Student: What is the target, and where is the nanobody meant to bind?

Tutor: It is a polymerase nucleotidyl transferase domain-containing protein from Planctomycetia, possibly just one domain of it. The site spans helices, strands and loops, mixing hydrophobic side chains with many acidic ones. All structures and binding outcomes here are computed, not measured.

Student: The target sequence is: MLPQFDENGYLPPGIHRCEVDEIVKRFGTGSPEREVETQELLDFIEWARRAGIRRLVINGSFATGKAAPNDVDIVVLPGADYPRGENACTEEESRWPFLQIVVAVDDDDLQTWALEDFGTDRTQLKKGVVEVSL

The starting nanobody is: QVQLQESGGGLVQAGGSLRLSCAASGSIDDRDAVGWYRQAPGKQREFVAISGKHGTLYAGSVKGRFTISRDNAKNTVYLQMNSLEPEDTAVYYCNVDRRLADYWGQGTQVTVSA

Predicted starting complex, target first:
Amino acid sequence: MLPQFDENGYLPPGIHRCEVDEIVKRFGTGSPEREVETQELLDFIEWARRAGIRRLVINGSFATGKAAPNDVDIVVLPGADYPRGENACTEEESRWPFLQIVVAVDDDDLQTWALEDFGTDRTQLKKGVVEVSL
Amino acid sequence: QVQLQESGGGLVQAGGSLRLSCAASGSIDDRDAVGWYRQAPGKQREFVAISGKHGTLYAGSVKGRFTISRDNAKNTVYLQMNSLEPEDTAVYYCNVDRRLADYWGQGTQVTVSA
Repeated sequence: MLPQFDENGYLPPGIHRCEVDEIVKRFGTGSPEREVETQELLDFIEWARRAGIRRLVINGSFATGKAAPNDVDIVVLPGADYPRGENACTEEESRWPFLQIVVAVDDDDLQTWALEDFGTDRTQLKKGVVEVSL
Repeated sequence: QVQLQESGGGLVQAGGSLRLSCAASGSIDDRDAVGWYRQAPGKQREFVAISGKHGTLYAGSVKGRFTISRDNAKNTVYLQMNSLEPEDTAVYYCNVDRRLADYWGQGTQVTVSA
């Protein structure tokens, strides 16, 4: 279960693992933006499972108490079975218009994205991020 | 939206070195994963190297011999290939992975003679 938001609307610093149902319950309502973003996120998670993505971390204002975030920041780590170089995604960048997706190349790259690039706001305040169980 | 052009291929004797360059027409930034793939005649295209913001991954067959690098200010990706073997003979393709959309160059031929 995800912890409560702090006074800034952030999860405590770190990577918090949870199931997709908890993401929907915690982040999927409260505005039309969140409802649309969540529907795209669910579609993407199903694709990621089939594609062989090993880790998926949700970041940015979506993973906060902000009422109407404009997009969902995501970093993924492909697994060993991910079909690199075989048109793993044959669709254009616009398949998931509300998702800002970064592809990490190894665990260290993913962890640095999650804890440093996404785990710190513009004022250098630390915040938590959410990893979806795949 | 990103056009890629490789250069630097050619013929080299085994044990030699080559440096491939890949010029991008659009901006490459820290969110893009950049990479190199290769395809030998009659074989499927295979992974060689990929570089993200905080990490780099190599195919086992080239690790220790090849080095990927990037210069985002010049929108250029490089592959330094050392200790080349005849089995490295292939067309080498530059790749940019932006938001799971792959962009490819047209390829440059590398031929390693015994």

Numbering runs sequentially along each chain. What comes of mutating the binder's histidine 54 to arginine, in CDR2?

Tutor: Predicted affinity falls sharply. His54 rests against the target's Asp109, Thr112 and Trp113, hydrogen-bonding to Asp117 and, through its backbone, to Asp109. The mutant has no reliable binding pose. Arginine's charge suits these acidic neighbors, so its shape may be the problem.

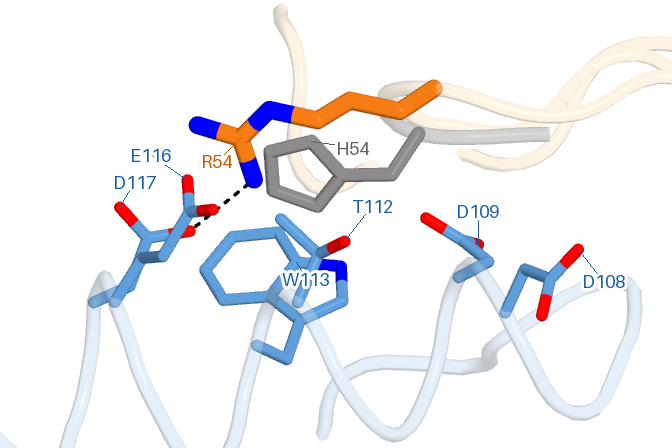
Histidine 54 to arginine, with the old side chain gray, the new one orange, and target residues including Asp109, Trp113 and Asp117 blue. These views use one predicted model apiece and draw its polar contacts as dashes; only those that persist from model to model count as bonds in the text.

Student: And arginine 99 to isoleucine, in CDR3?

Tutor: That is computed to be strongly unfavorable. Arg99 hydrogen-bonds to the backbone of target Trp96 and Leu99 and lies against Ile101. Isoleucine's side chain cannot make those bonds, which may be why the mutant cannot be placed with confidence.

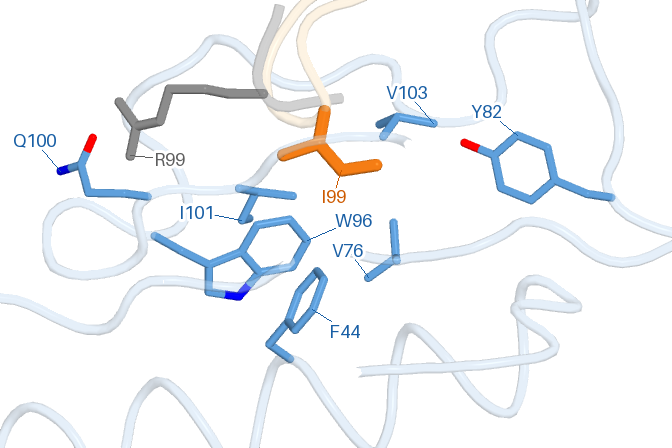
Arginine 99 to isoleucine, overlaid on the baseline pose near target Trp96 and Ile101.

Student: What about its neighbor, leucine 100 to tryptophan?

Tutor: The predicted effect is strongly negative. Leu100 sits in a hydrophobic pocket formed by the target's Phe44, Trp47, Ile101 and Val103. No dependable pose emerges with tryptophan, whose double ring may be too bulky.

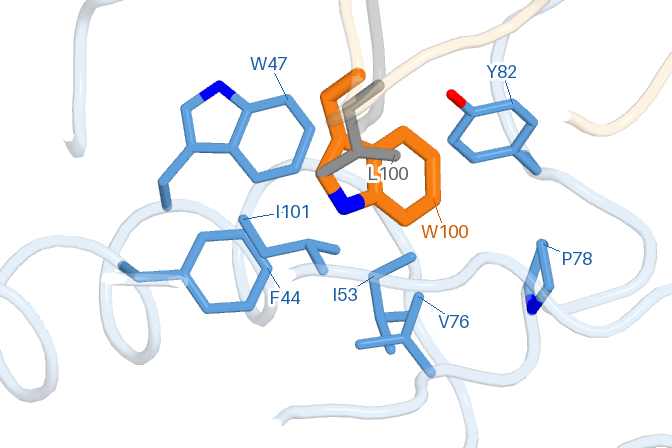
Leucine 100 to tryptophan, with target Phe44, Trp47 and Ile101.

Student: How does glycine 52 to histidine fare, in CDR2?

Tutor: Predicted affinity falls steeply. Gly52 only grazes target Val105 and Asp109, yet histidine leaves the pose uncertain. The loop may need glycine's small size or backbone flexibility.

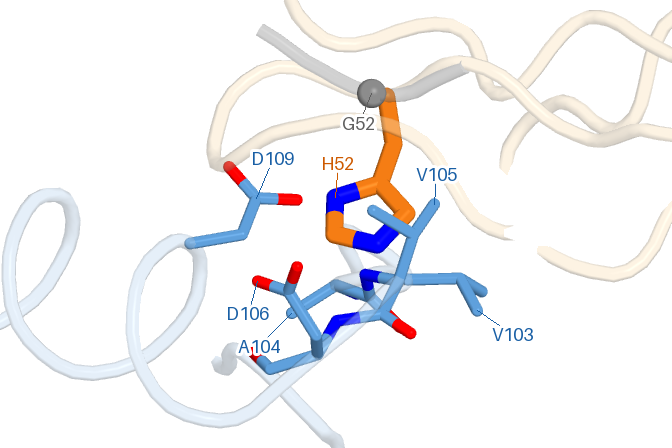
Glycine 52 to histidine, overlaid on the baseline pose near target Val105 and Asp109.

Student: Arginine 99 to phenylalanine?

Tutor: It is computed to be highly unfavorable, with no convincing complex. A ring could in principle cover target Ile101 but, like isoleucine, cannot replace arginine's hydrogen bonds to the target backbone.

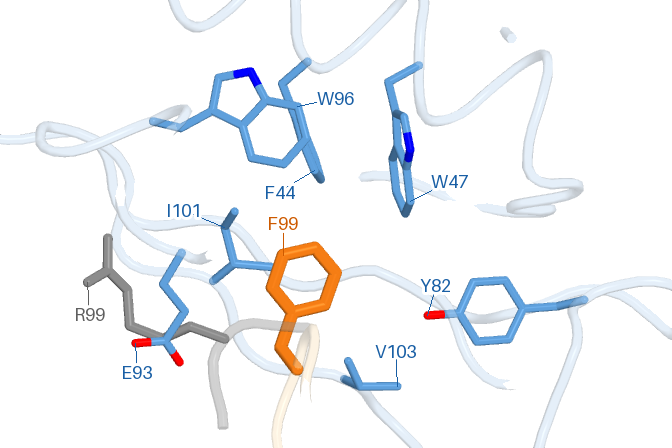
Arginine 99 to phenylalanine, with target Glu93, Trp96 and Ile101.

Student: Suppose arginine 31 to leucine, in CDR1, comes with arginine 99 to threonine.

Tutor: Together they have a large negative predicted effect, and the pose is unresolved. Arg31 forms a salt bridge with target Asp73 and touches Val102. Leucine lacks the charge, and threonine is probably too short for Arg99's hydrogen bonds. Either loss could matter.

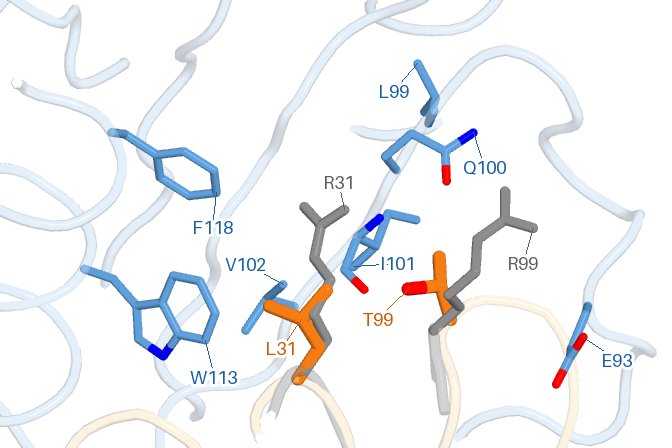
Arginine 31 to leucine and arginine 99 to threonine, overlaid on the baseline pose near target Leu99, Ile101 and Val102.

Student: What does arginine 98 to leucine do, in CDR3?

Tutor: Predicted affinity falls a long way. Arg98 leans on target Glu93, whereas the mutant has no trustworthy placement. A positive charge beside that acid may help even without a salt bridge.

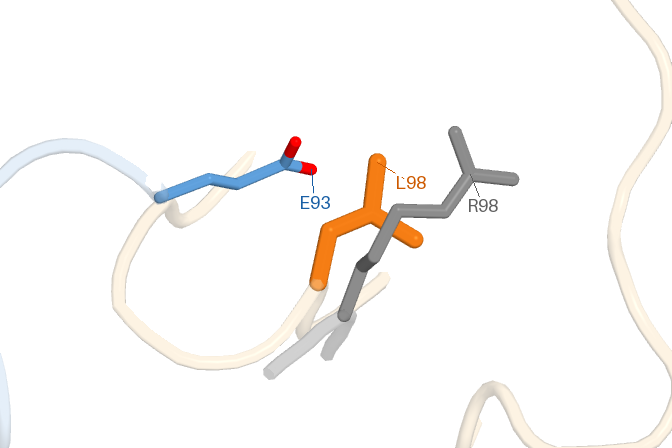
Arginine 98 to leucine, overlaid on the baseline pose beside target Glu93.

Student: And arginine 31 to valine together with leucine 57 to glutamate, in CDR2?

Tutor: The pair is computed to be very unfavorable, leaving the binding mode in doubt. Valine cannot keep the salt bridge to target Asp73. Leu57 only brushes target Arg84 and Val105, but glutamate brings negative charge toward an acidic site. The two effects cannot be separated.

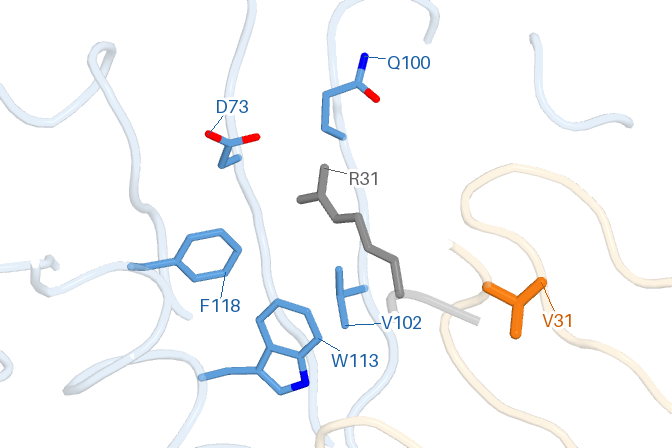
Arginine 31 to valine, overlaid on the baseline pose near target Asp73 and Val102.

Student: How about glycine 52 to lysine?

Tutor: The predicted effect is heavily negative. Lysine could complement target Asp109, yet no reliable pose appears. As with histidine, a large side chain seems hard to accommodate.

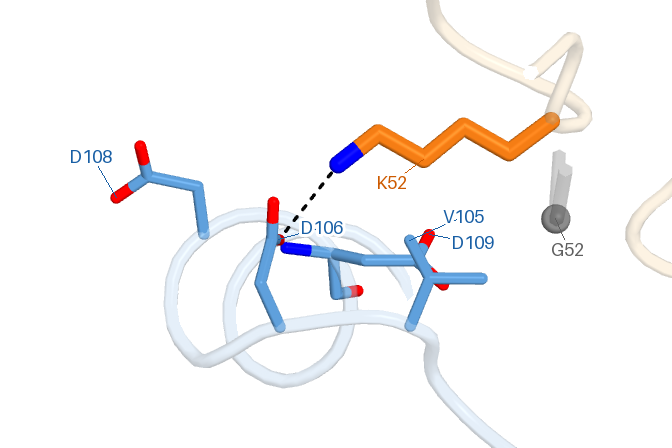
Glycine 52 to lysine, with target Val105, Asp106 and Asp109.

Student: In the same loop, glycine 55 to serine?

Tutor: Predicted affinity rises, and this mutant becomes the baseline. Gly55 scarcely reaches target Val105, Asp106 and Asp109. Ser55 hydrogen-bonds to Asp106 and to the backbone of Asp109, and also rests against that residue. A small hydroxyl-bearing side chain appears to suit this polar patch.

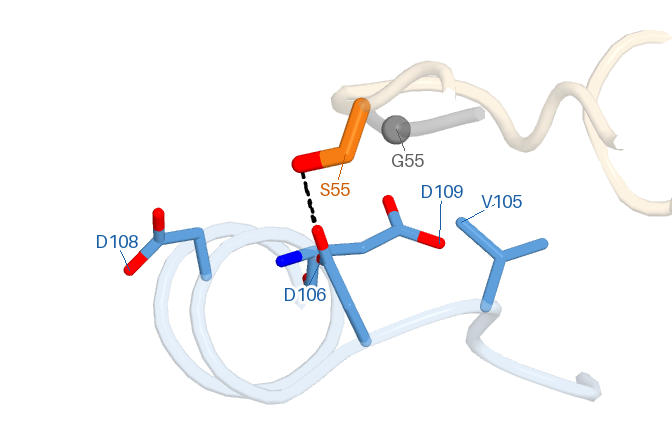
Glycine 55 to serine, with target Asp106 and Asp109.

Student: On that baseline, what about leucine 100 to aspartate?

Tutor: It is computed to be severely unfavorable, and the complex is no longer well defined. Burying a charge where leucine meets target Phe44 and Trp47 is probably costly.

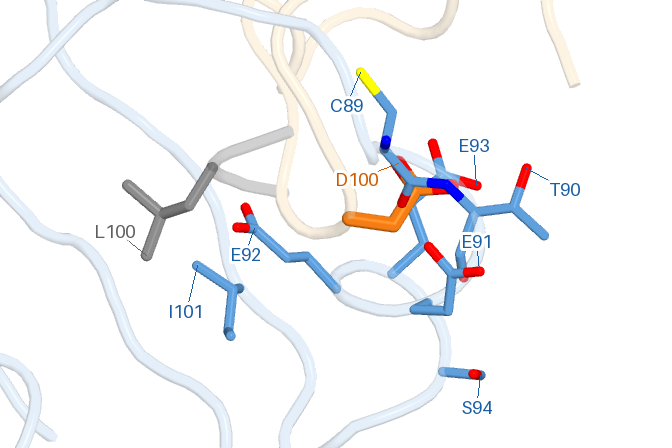
Leucine 100 to aspartate, overlaid on the baseline pose near target Glu91, Glu93 and Ile101.

Student: Arginine 98 to tyrosine?

Tutor: Predicted affinity falls greatly, with no credible pose. Tyrosine, like leucine, removes the positive charge beside target Glu93, and its ring and hydroxyl apparently do not compensate.

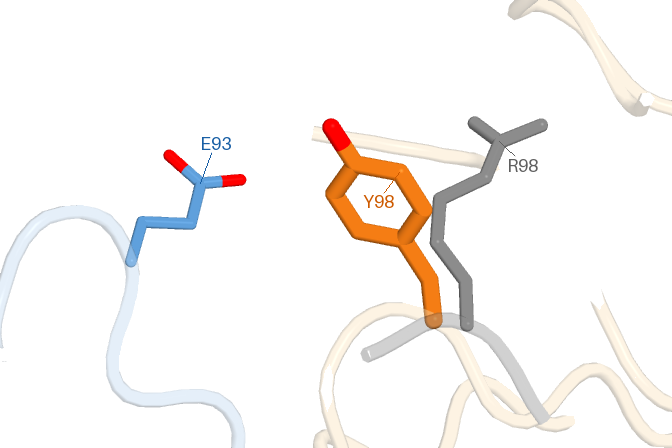
Arginine 98 to tyrosine, beside target Glu93.

Student: What if histidine 54 to aspartate is paired with arginine 98 to aspartate?

Tutor: The predicted effect is strongly negative, and the placement is uncertain. His54 faces target Asp109 and Asp117, and Arg98 faces Glu93, so both new acids could be repelled. Neither can be singled out.

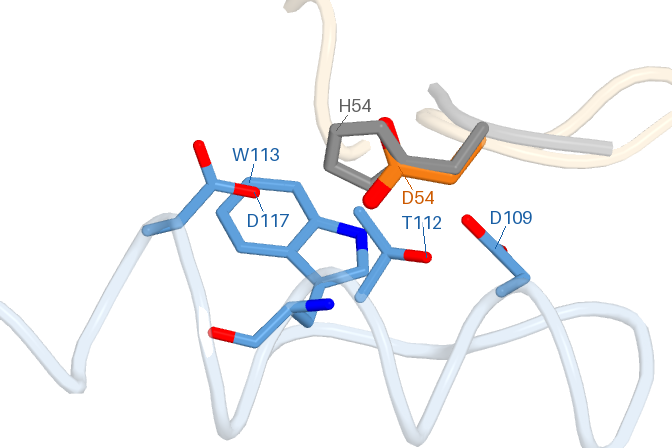
Histidine 54 to aspartate, overlaid on the baseline pose near target Asp109, Trp113 and Asp117.

Student: And leucine 100 to phenylalanine?

Tutor: This is computed to be favorable, so Phe100 joins Ser55 in the baseline. It keeps leucine's contacts with target Phe44, Trp47 and Val103, trades Ile101 for Ile53 and Val76, and adds a backbone-to-backbone hydrogen bond with Glu91. A single ring plausibly fills the pocket without tryptophan's bulk. Elsewhere, binder Phe47, Ile50 and Lys53 gain packing against target Pro83, Tyr82 and Asp117 respectively, while Ser55 loses its packing against Asp109.

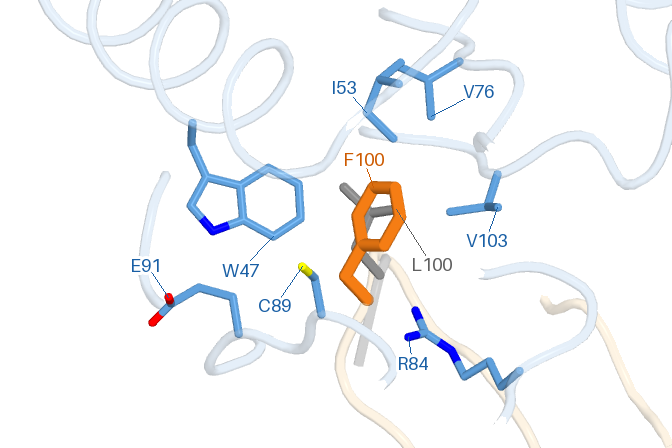
Leucine 100 to phenylalanine, with target Trp47, Ile53, Val76 and Val103.

Student: What happens with aspartate 102 to glutamate, in CDR3?

Tutor: Predicted affinity falls sharply. Asp102 contacts target Thr90 and forms a salt bridge with Arg84, while the longer Glu102 merely skims Tyr82, Gly85, Ala88 and Cys89. Other contacts shift too: binder Asp97 loses its hydrogen bond to target Tyr82, and binder Phe100 replaces Ile50 against that ring. These changes do not clearly explain so large a drop.

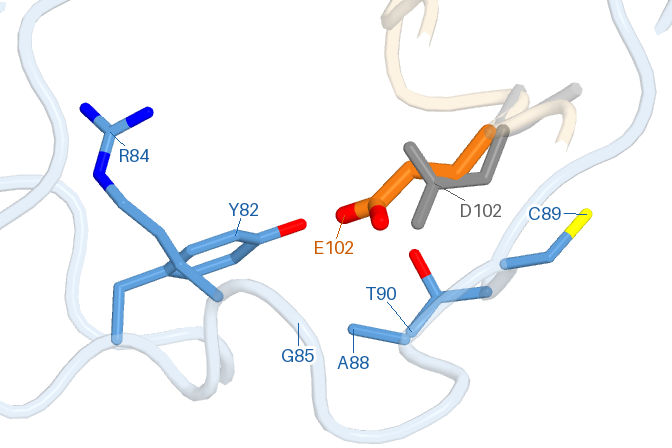
Aspartate 102 to glutamate, with target Tyr82, Arg84 and Thr90.

Student: And aspartate 97 to glutamate plus aspartate 102 to glutamine, both in CDR3?

Tutor: The predicted effect is positive, and both enter the baseline. Each aspartate's salt bridge to target Arg84 disappears, as does Asp97's hydrogen bond to Tyr82. Glu97 only lightly touches target Tyr82 and Val103, and Gln102 stays against Thr90. Meanwhile, binder Phe100 gains contacts with target Thr90, Glu91 and Trp96. The loop may settle better around the pocket, but neither mutation can take the credit alone.

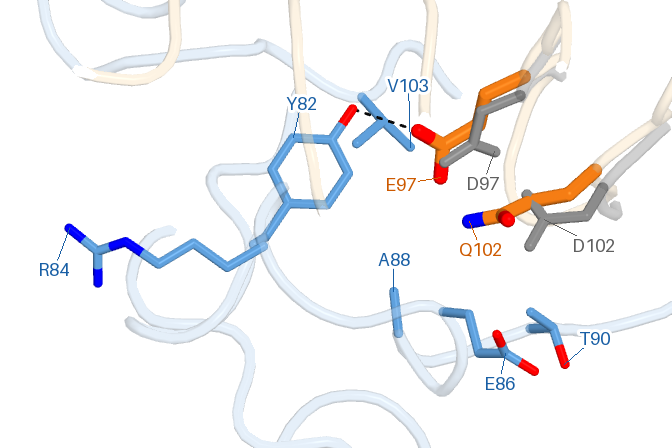
Aspartate 97 to glutamate and aspartate 102 to glutamine, with target Tyr82, Arg84 and Thr90.

Student: What about leucine 57 to valine?

Tutor: Predicted affinity is essentially unchanged, so the baseline keeps leucine. Both side chains lie against target Asp106, suggesting the shorter one suffices, although binder Ser55 loses its hydrogen bond to the backbone of target Asp109.

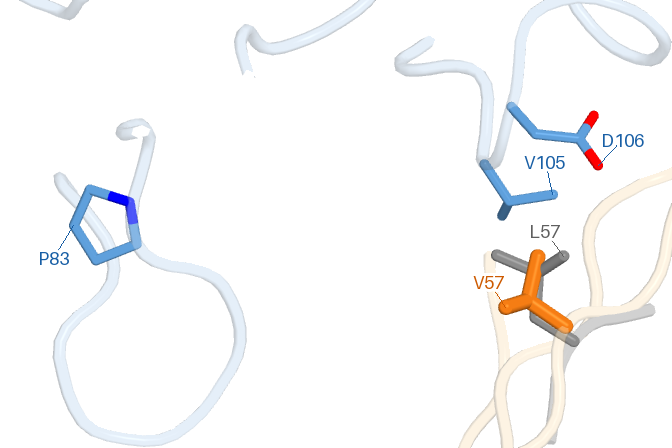
Leucine 57 to valine, with target Pro83, Val105 and Asp106.

Student: Which design comes out best overall?

Tutor: The one carrying Ser55, Glu97, Phe100 and Gln102. Its predicted affinity is far above the starting design's, and its interface is modelled with confidence. Its sequence is: QVQLQESGGGLVQAGGSLRLSCAASGSIDDRDAVGWYRQAPGKQREFVAISGKHSTLYAGSVKGRFTISRDNAKNTVYLQMNSLEPEDTAVYYCNVERRFAQYWGQGTQVTVSA

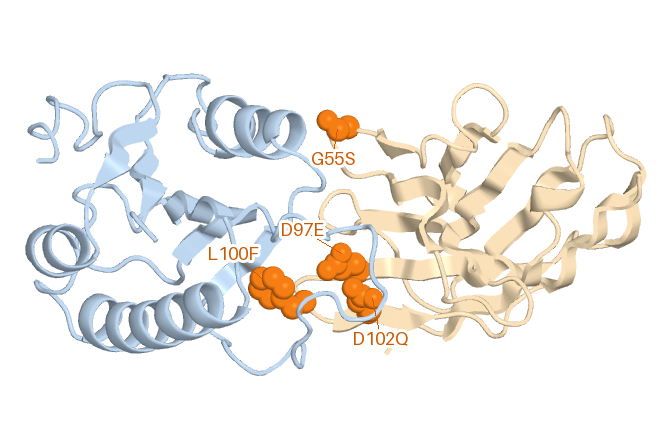
The final complex, with the target pale blue, the binder pale orange and the mutated side chains as orange spheres.

Student: So what does this target want from a binder?

Tutor: In CDR3, the predictions favor phenylalanine at 100, in the pocket lined by target Phe44, Trp47, Val76 and Val103. They also favor arginine at 99 for hydrogen bonds to the target backbone, arginine at 98 beside target Glu93, and Glu97 with Gln102 as a pair.

In CDR2, they favor glycine at 52 and polar partners for the target's acids: serine at 55 for Asp106, and histidine at 54 for Asp109 and Asp117, alongside the unchanged Lys53 and its salt bridge to Asp117.

They disfavor tryptophan or aspartate at 100, hydrophobic or aromatic replacements at 98 and 99, large residues at 52, arginine at 54, and glutamate at 102 as a lone change. Keeping binder Arg31 looks prudent, though its replacements appear only alongside other mutations.